Q: The target is the flagellar biosynthesis protein FlgC from Desulfobulbales, with this sequence: MISGIQSALSGAQAFSAKIESNAHNIANLNTEGYRKSRVVLSAGVAQSVQATVGRVDAPGPVVNEETAQGYAVRELSNVDLGEEIPDLMRNTHGYAANLRTVQVSDNMLQTLLDIKA

The starting design is a 94-residue minibinder: SKFAEYLSQVEELIELLREMFEEAEEFVDEEPELIKILEQLAKILKKTYKELEEVLKSQPNVSPEEEKRARKNLKEMEELIKEIEKVIEKAKKN

In silico complex, binder last:
Amino acid sequence: MISGIQSALSGAQAFSAKIESNAHNIANLNTEGYRKSRVVLSAGVAQSVQATVGRVDAPGPVVNEETAQGYAVRELSNVDLGEEIPDLMRNTHGYAANLRTVQVSDNMLQTLLDIKA
Amino acid sequence: SKFAEYLSQVEELIELLREMFEEAEEFVDEEPELIKILEQLAKILKKTYKELEEVLKSQPNVSPEEEKRARKNLKEMEELIKEIEKVIEKAKKN
Repeated sequence: MISGIQSALSGAQAFSAKIESNAHNIANLNTEGYRKSRVVLSAGVAQSVQATVGRVDAPGPVVNEETAQGYAVRELSNVDLGEEIPDLMRNTHGYAANLRTVQVSDNMLQTLLDIKA
Repeated sequence: SKFAEYLSQVEELIELLREMFEEAEEFVDEEPELIKILEQLAKILKKTYKELEEVLKSQPNVSPEEEKRARKNLKEMEELIKEIEKVIEKAKKN
């Protein structure tokens, strides 16, 4: 009963970390040489889920940019909005679903206490 | 009745967890970390199954309709657990 609520809360925290990673990657889309982050989920203590942030070391594309002195070579970030936006939407849905699970589990606990009273 | 209210909440939980499962299943091959979420869903279902089973045994005046709802909920949870565990096993082989 308590462990079910704790598991749903850790799930919400895990998706929150993934959303923060998505937001950071998107904020750095145009940052030269930026390497995107990814969140890895693992089993934690007491039936919890833990999030660990890692870096994806693949290089971004290289472009020539026009400057006052001609063209300069610049490495773009390895962030791909085609991946990041759908990923953010999925993580937002996962976050919301975990919060709703907490709400339903809490309501069930209250109802069980009323039954046994 | 409070038992009927509990059954309705169990049914709501089953629907929610099924939606979460179907969404995770669609992308688990692309995002293996979703396996941990699937394991969490199965744990919630197993705990809820045991709780409903215990309440059903302890209730002295369960109507035939309430008993039928409870047994349907138990069966649905059992089937969903099996589906989730099958997807987990398949995903771990990748």

How does it sit on the target?

A: The structures and binding effects here are predictions, not measurements, and may be mistaken. The binder's first helix lays Y6, L13, L16 and M20 along a largely nonpolar helical stretch of the target, from A97 to I115. Its second helix sets I37 against target F15 and L41, and Q40 against target S7. Binder K2, E31 and E33 form salt bridges with target D114, R90 and K18, respectively.

Q: What does E33->D do in the second helix?

A: It makes the design far more likely to bind, by the model, and this variant becomes the incumbent, the design that later mutations build on. Aspartate keeps the salt bridge to target K18 and the contact with L41, and adds a hydrogen bond to the L41 backbone. The shorter side chain probably holds its carboxylate at a better distance from that strand.

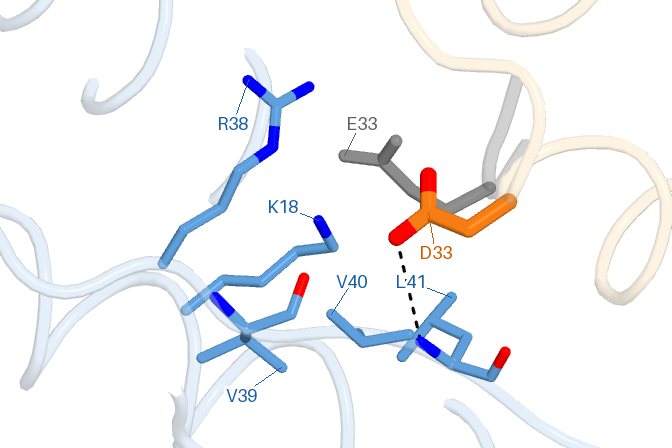
E33->D near target K18 and L41, with the old side chain gray, the new one orange and target residues blue. Only one of the repeated predictions is pictured each time, with dashes for its possible hydrogen bonds; a bond that most other predictions lack is treated as absent in the text.

Q: And V10->M, in the first helix?

A: The model finds this variant far less likely to bind. Valine only grazes target M108, and with methionine no reliable bound arrangement emerges. The longer side chain may crowd the interface or the binder's own core.

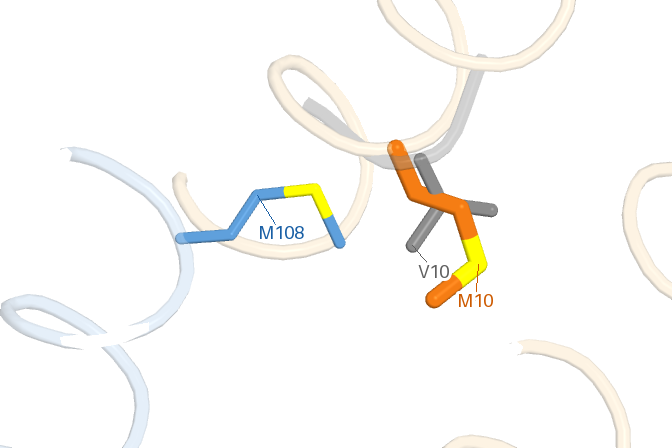
V10->M beside target M108.

Q: How does E30->L + I37->K fare?

A: Binding is predicted to be much less likely, so both are dropped. E30, in the first helix, has no stable target partner, while I37 rests on target F15, L41 and V49. The variant cannot be placed with confidence. A charge in that greasy patch is a plausible cause, but neither mutation is tested alone.

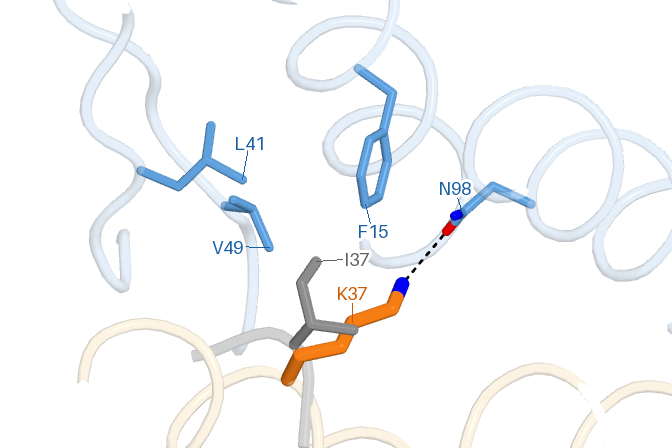
I37->K among target F15, L41, V49 and N98.

Q: What about E51->R, in the second helix?

A: By the model, it is far less likely to bind than the incumbent. Glutamate touches target M1 and hydrogen-bonds to its backbone, whereas arginine yields no dependable complex. A long, positive side chain may be unwelcome beside the target's amino terminus.

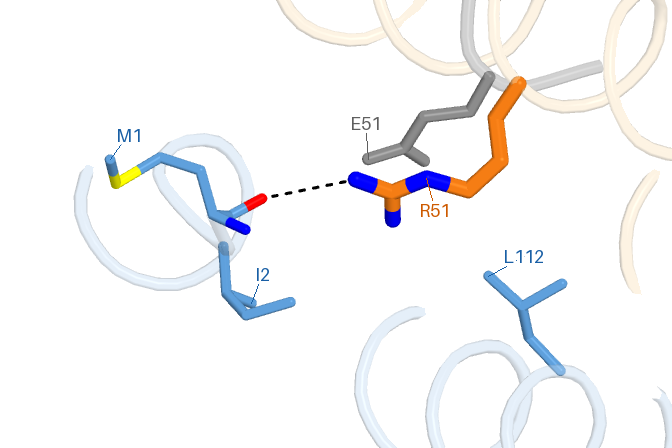
E51->R near target M1, I2 and L112.

Q: What happens with K36->Y, on the same helix?

A: The model rates it more likely to bind, and it joins D33 in the incumbent. Lysine touches only target S42, while tyrosine spreads over L41, S42 and A43. Its flat ring appears to cover this strand well enough to outweigh packing lost elsewhere, at target V104, T111 and I115.

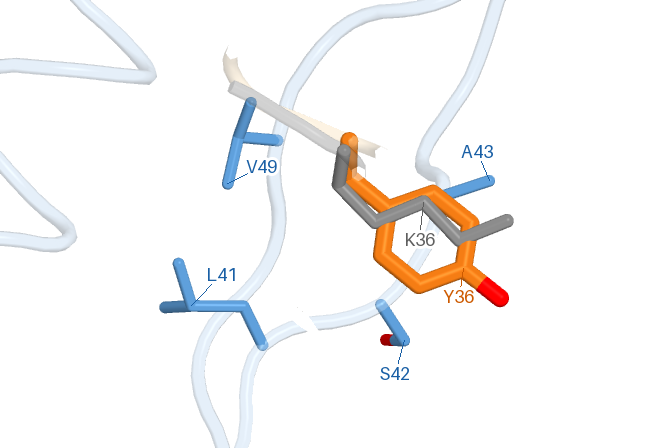
K36->Y beside target L41, S42, A43 and V49.

Q: And E23->W, in the first helix?

A: This variant is less likely to bind, by the model, so E23 stays. Glutamate hydrogen-bonds to target H93; tryptophan instead lies against F15, R90, H93 and G94. The salt bridge with target R100 also passes from binder E12 to E19. Broader contact apparently does not pay for the added bulk or the lost hydrogen bond.

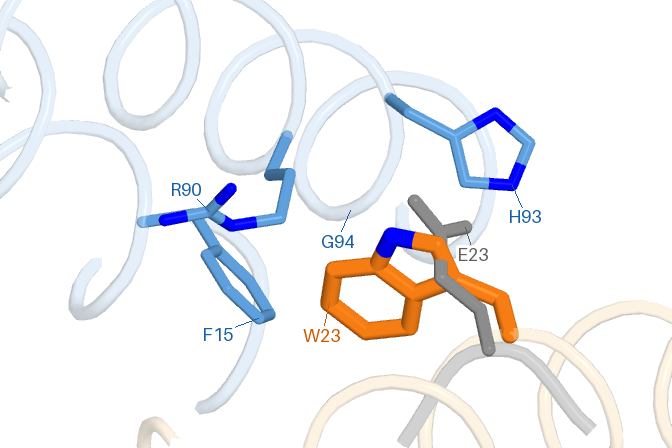
E23->W with target F15, R90, H93 and G94.

Q: What does M20->A do, a turn away?

A: It lowers the predicted likelihood of binding and is not kept. Methionine reaches target A97 and N98, while alanine makes no lasting contact. Other binder residues gain some packing, but the shortened side chain probably leaves a gap.

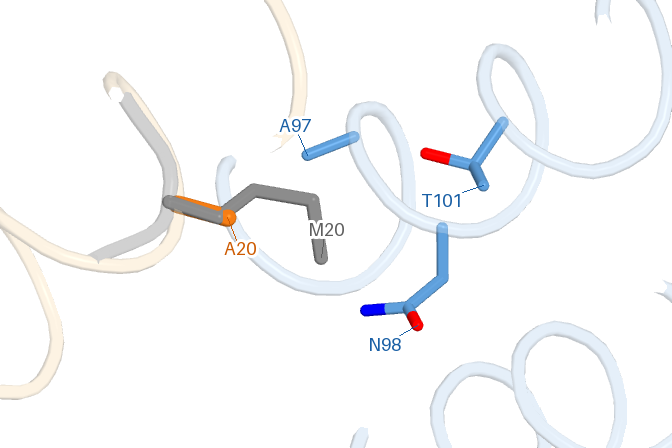
M20->A opposite target A97, N98 and T101.

Q: How about L16->I + K47->Q, one on each of those helices?

A: Together they make binding more likely, by the model, and both enter the incumbent. Isoleucine keeps leucine's contacts with target A97 and R100 but gives up T101. Where lysine only skims target S3 and G4, glutamine hydrogen-bonds to S3 and the G4 backbone and rests against M1. A neutral amide could suit that polar spot, though the gain belongs to the pair.

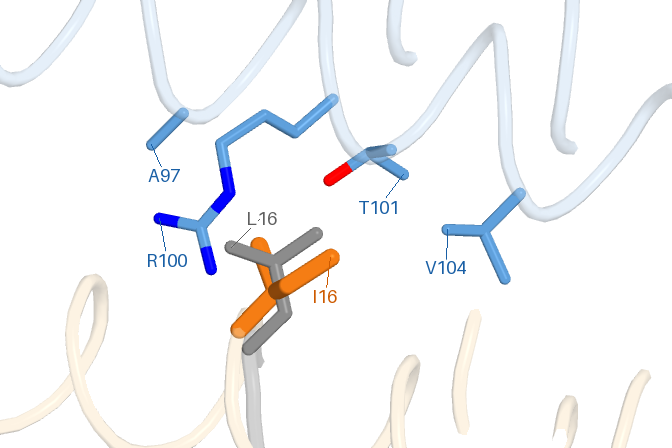
L16->I near target A97, R100, T101 and V104.

Q: What comes of Q9->H, in the first helix?

A: The modelled chance of binding is about the same, and the incumbent stands. Histidine keeps glutamine's packing against target N107 and M108 but loses the hydrogen bond to T111, which suggests that bond is dispensable.

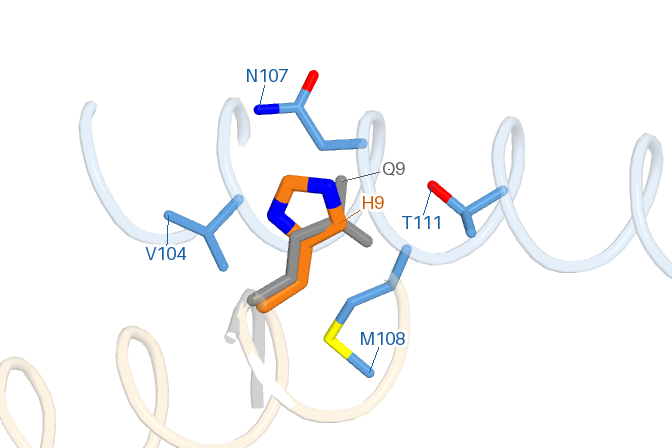
Q9->H beside target N107, M108 and T111.

Q: And Q9->P?

A: Again the model sees little difference in the likelihood of binding, so Q9 remains. Proline also touches target N107 and M108 without bonding to T111, and binder K2 loses its salt bridge to target D114. Proline usually strains a helix, and the contacts do not explain why it is tolerated.

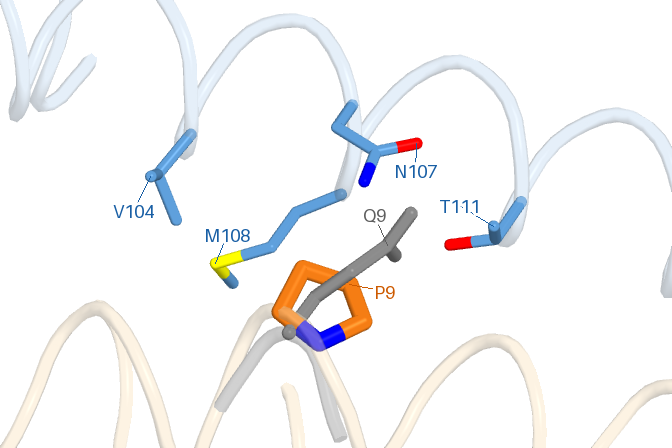
Q9->P beside target N107, M108 and T111.

Q: What does Y6->F do, earlier in that helix?

A: It is about as likely to bind, by the model, and is not adopted. The ring stays on target M108 and T111 and trades L112 for I115. On this mostly hydrophobic surface, the hydroxyl seems to add little.

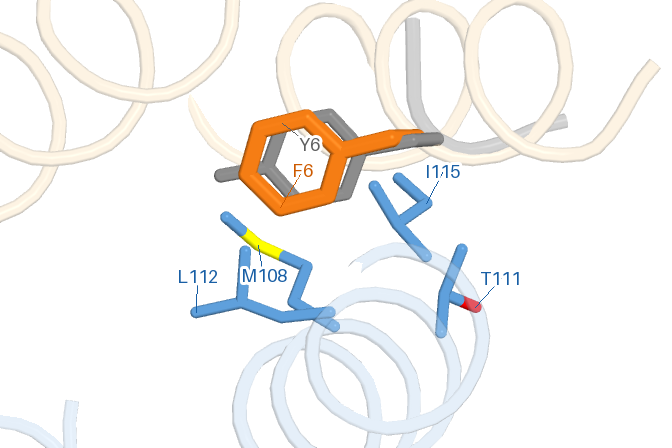
Y6->F with target M108, T111, L112 and I115.

Q: And F3->L, near the binder's amino terminus?

A: Predicted binding is no more or less likely, so F3 stays. Either side chain only brushes target I115, which fits a peripheral position.

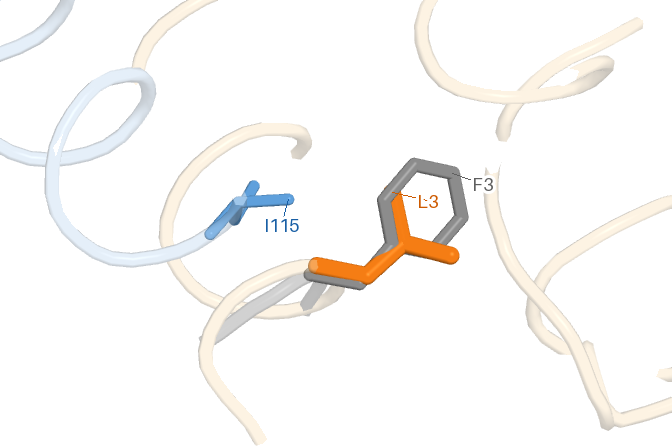
F3->L near target I115.

Q: How does L13->Q fare, midway along the first helix?

A: The model leaves it roughly as likely to bind as the incumbent, which keeps leucine. Leucine contacts target T101 and M108; glutamine shifts to V104 and hydrogen-bonds to S105. The new polar bond may offset the lost hydrophobic packing.

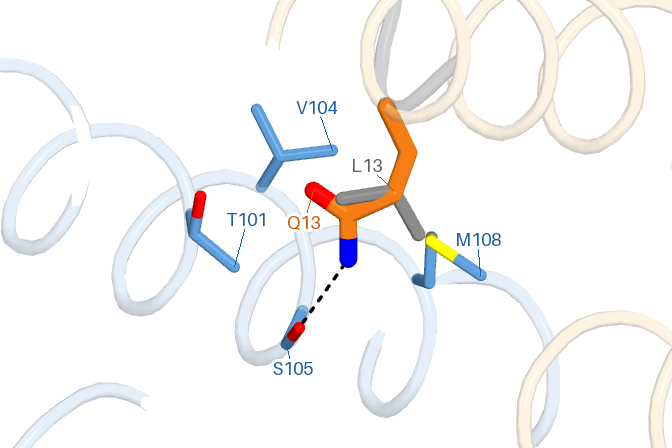
L13->Q among target T101, V104, S105 and M108.

Q: What about Q59->R, in the loop after the second helix?

A: The chance of binding hardly moves in the model, and Q59 is retained. Arginine settles against target I115, which glutamine scarcely reaches, but extra contact at this edge seems to count for little.

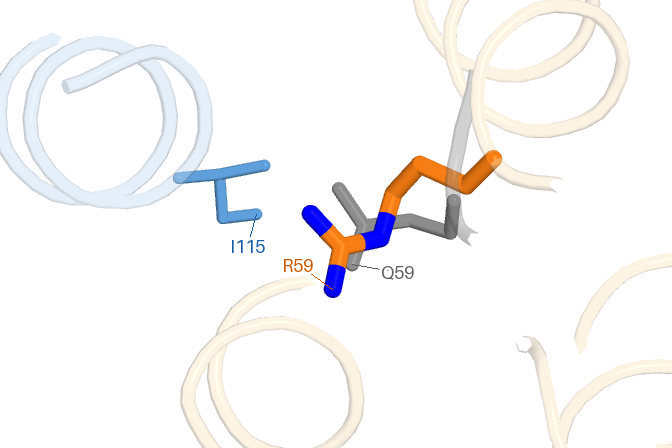
Q59->R near target I115.

Q: And Q40->V, within the second helix?

A: This variant is more likely to bind, by the model, and becomes the incumbent. Glutamine hydrogen-bonds to target N98 and the S7 backbone. Valine gives up those bonds, keeps the packing on S7 and V49, and adds S48. Binder Y36, K43 and I44 also gain contact with target V49, S3 and G4, respectively, so a compact nonpolar residue may let the helix sit closer.

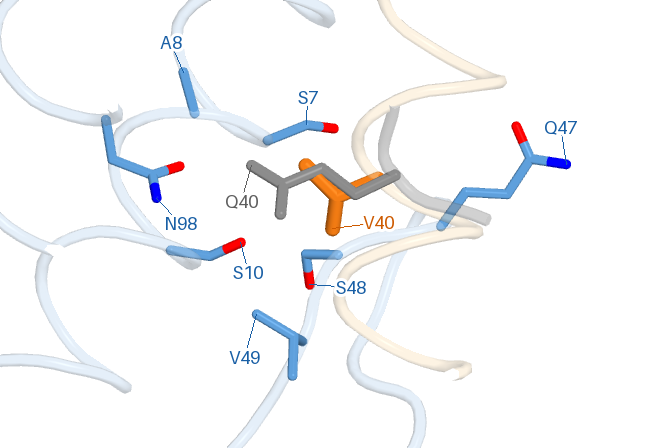
Q40->V among target S7, S48, V49 and N98.

Q: What does E23->D + Q47->K do?

A: It leaves the predicted likelihood of binding about level, and neither is kept. Aspartate hydrogen-bonds to target H93, which the incumbent's E23 now only grazes. Lysine keeps a hydrogen bond to target S3 but loses M1 and G4. The effects may cancel, or both may be small, so glutamine at binder position 47 is not shown to be essential.

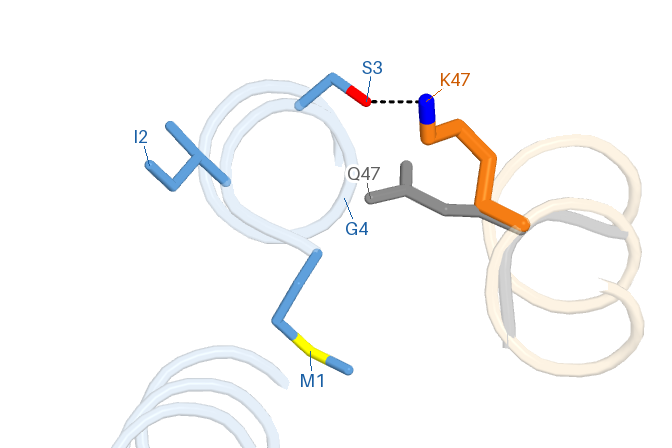
Q47->K near target M1, S3 and G4.

Q: How about E51->M?

A: By the model, it is about equally likely to bind, and E51 stays. Methionine exchanges the contact and hydrogen bond with target M1 for packing on L112. Since that bond can go at little cost, the setback with arginine more plausibly reflects its charge or shape.

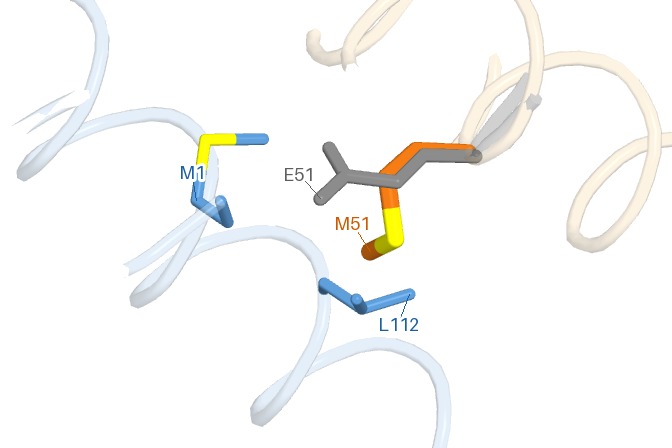
E51->M with target M1 and L112.

Q: And F27->V, late in the first helix?

A: The model gives it much the same chance of binding, so the incumbent is unchanged. Both side chains lean on target R90, suggesting that this contact needs no aromatic ring.

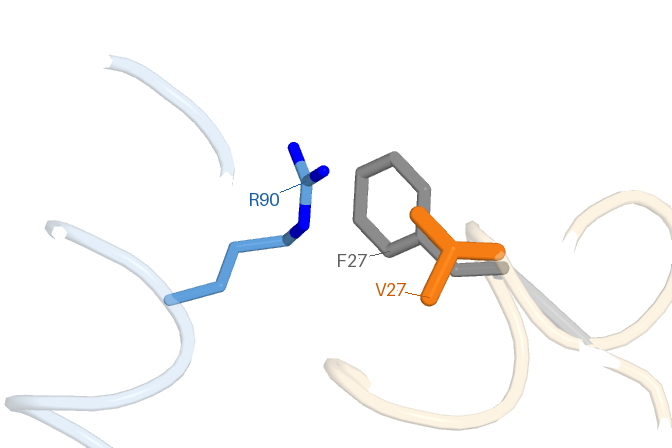
F27->V beside target R90.

Q: Which design comes out best overall?

A: The one carrying L16->I + E33->D + K36->Y + Q40->V + K47->Q. By the model, it is far more likely to bind than the start, and its interface is predicted with confidence. Its sequence is: SKFAEYLSQVEELIEILREMFEEAEEFVDEEPDLIYILEVLAKILKQTYKELEEVLKSQPNVSPEEEKRARKNLKEMEELIKEIEKVIEKAKKN

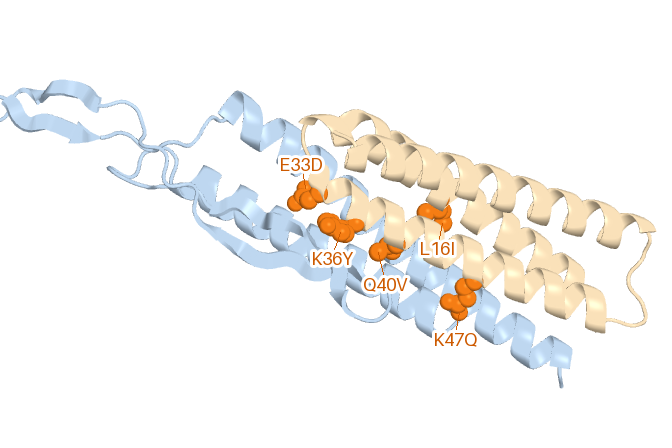
The final complex, with the target pale blue, the binder pale orange and side chains that differ from the start as orange spheres.

Q: What does this target want from a binder?

A: The predictions favor a second helix fitted closely to the target's strands around L41 and V49. That means a short acid at binder position 33 to reach the L41 backbone, an aromatic ring at 36 and a small nonpolar residue at 40, probably with a hydrophobic residue at 37. On the first helix, they favor a ring at 6 against target M108 and enough nonpolar length at 20 to reach target A97. Binder I16 and Q47 are favored as a pair.

Binder positions 3, 9, 13, 27 and 59 tolerate the replacements tried. The predictions argue against methionine at 10, alanine at 20, tryptophan at 23, arginine at 51, and lysine at 37 combined with leucine at 30. Fit appears to matter more than simply adding contacts or hydrogen bonds.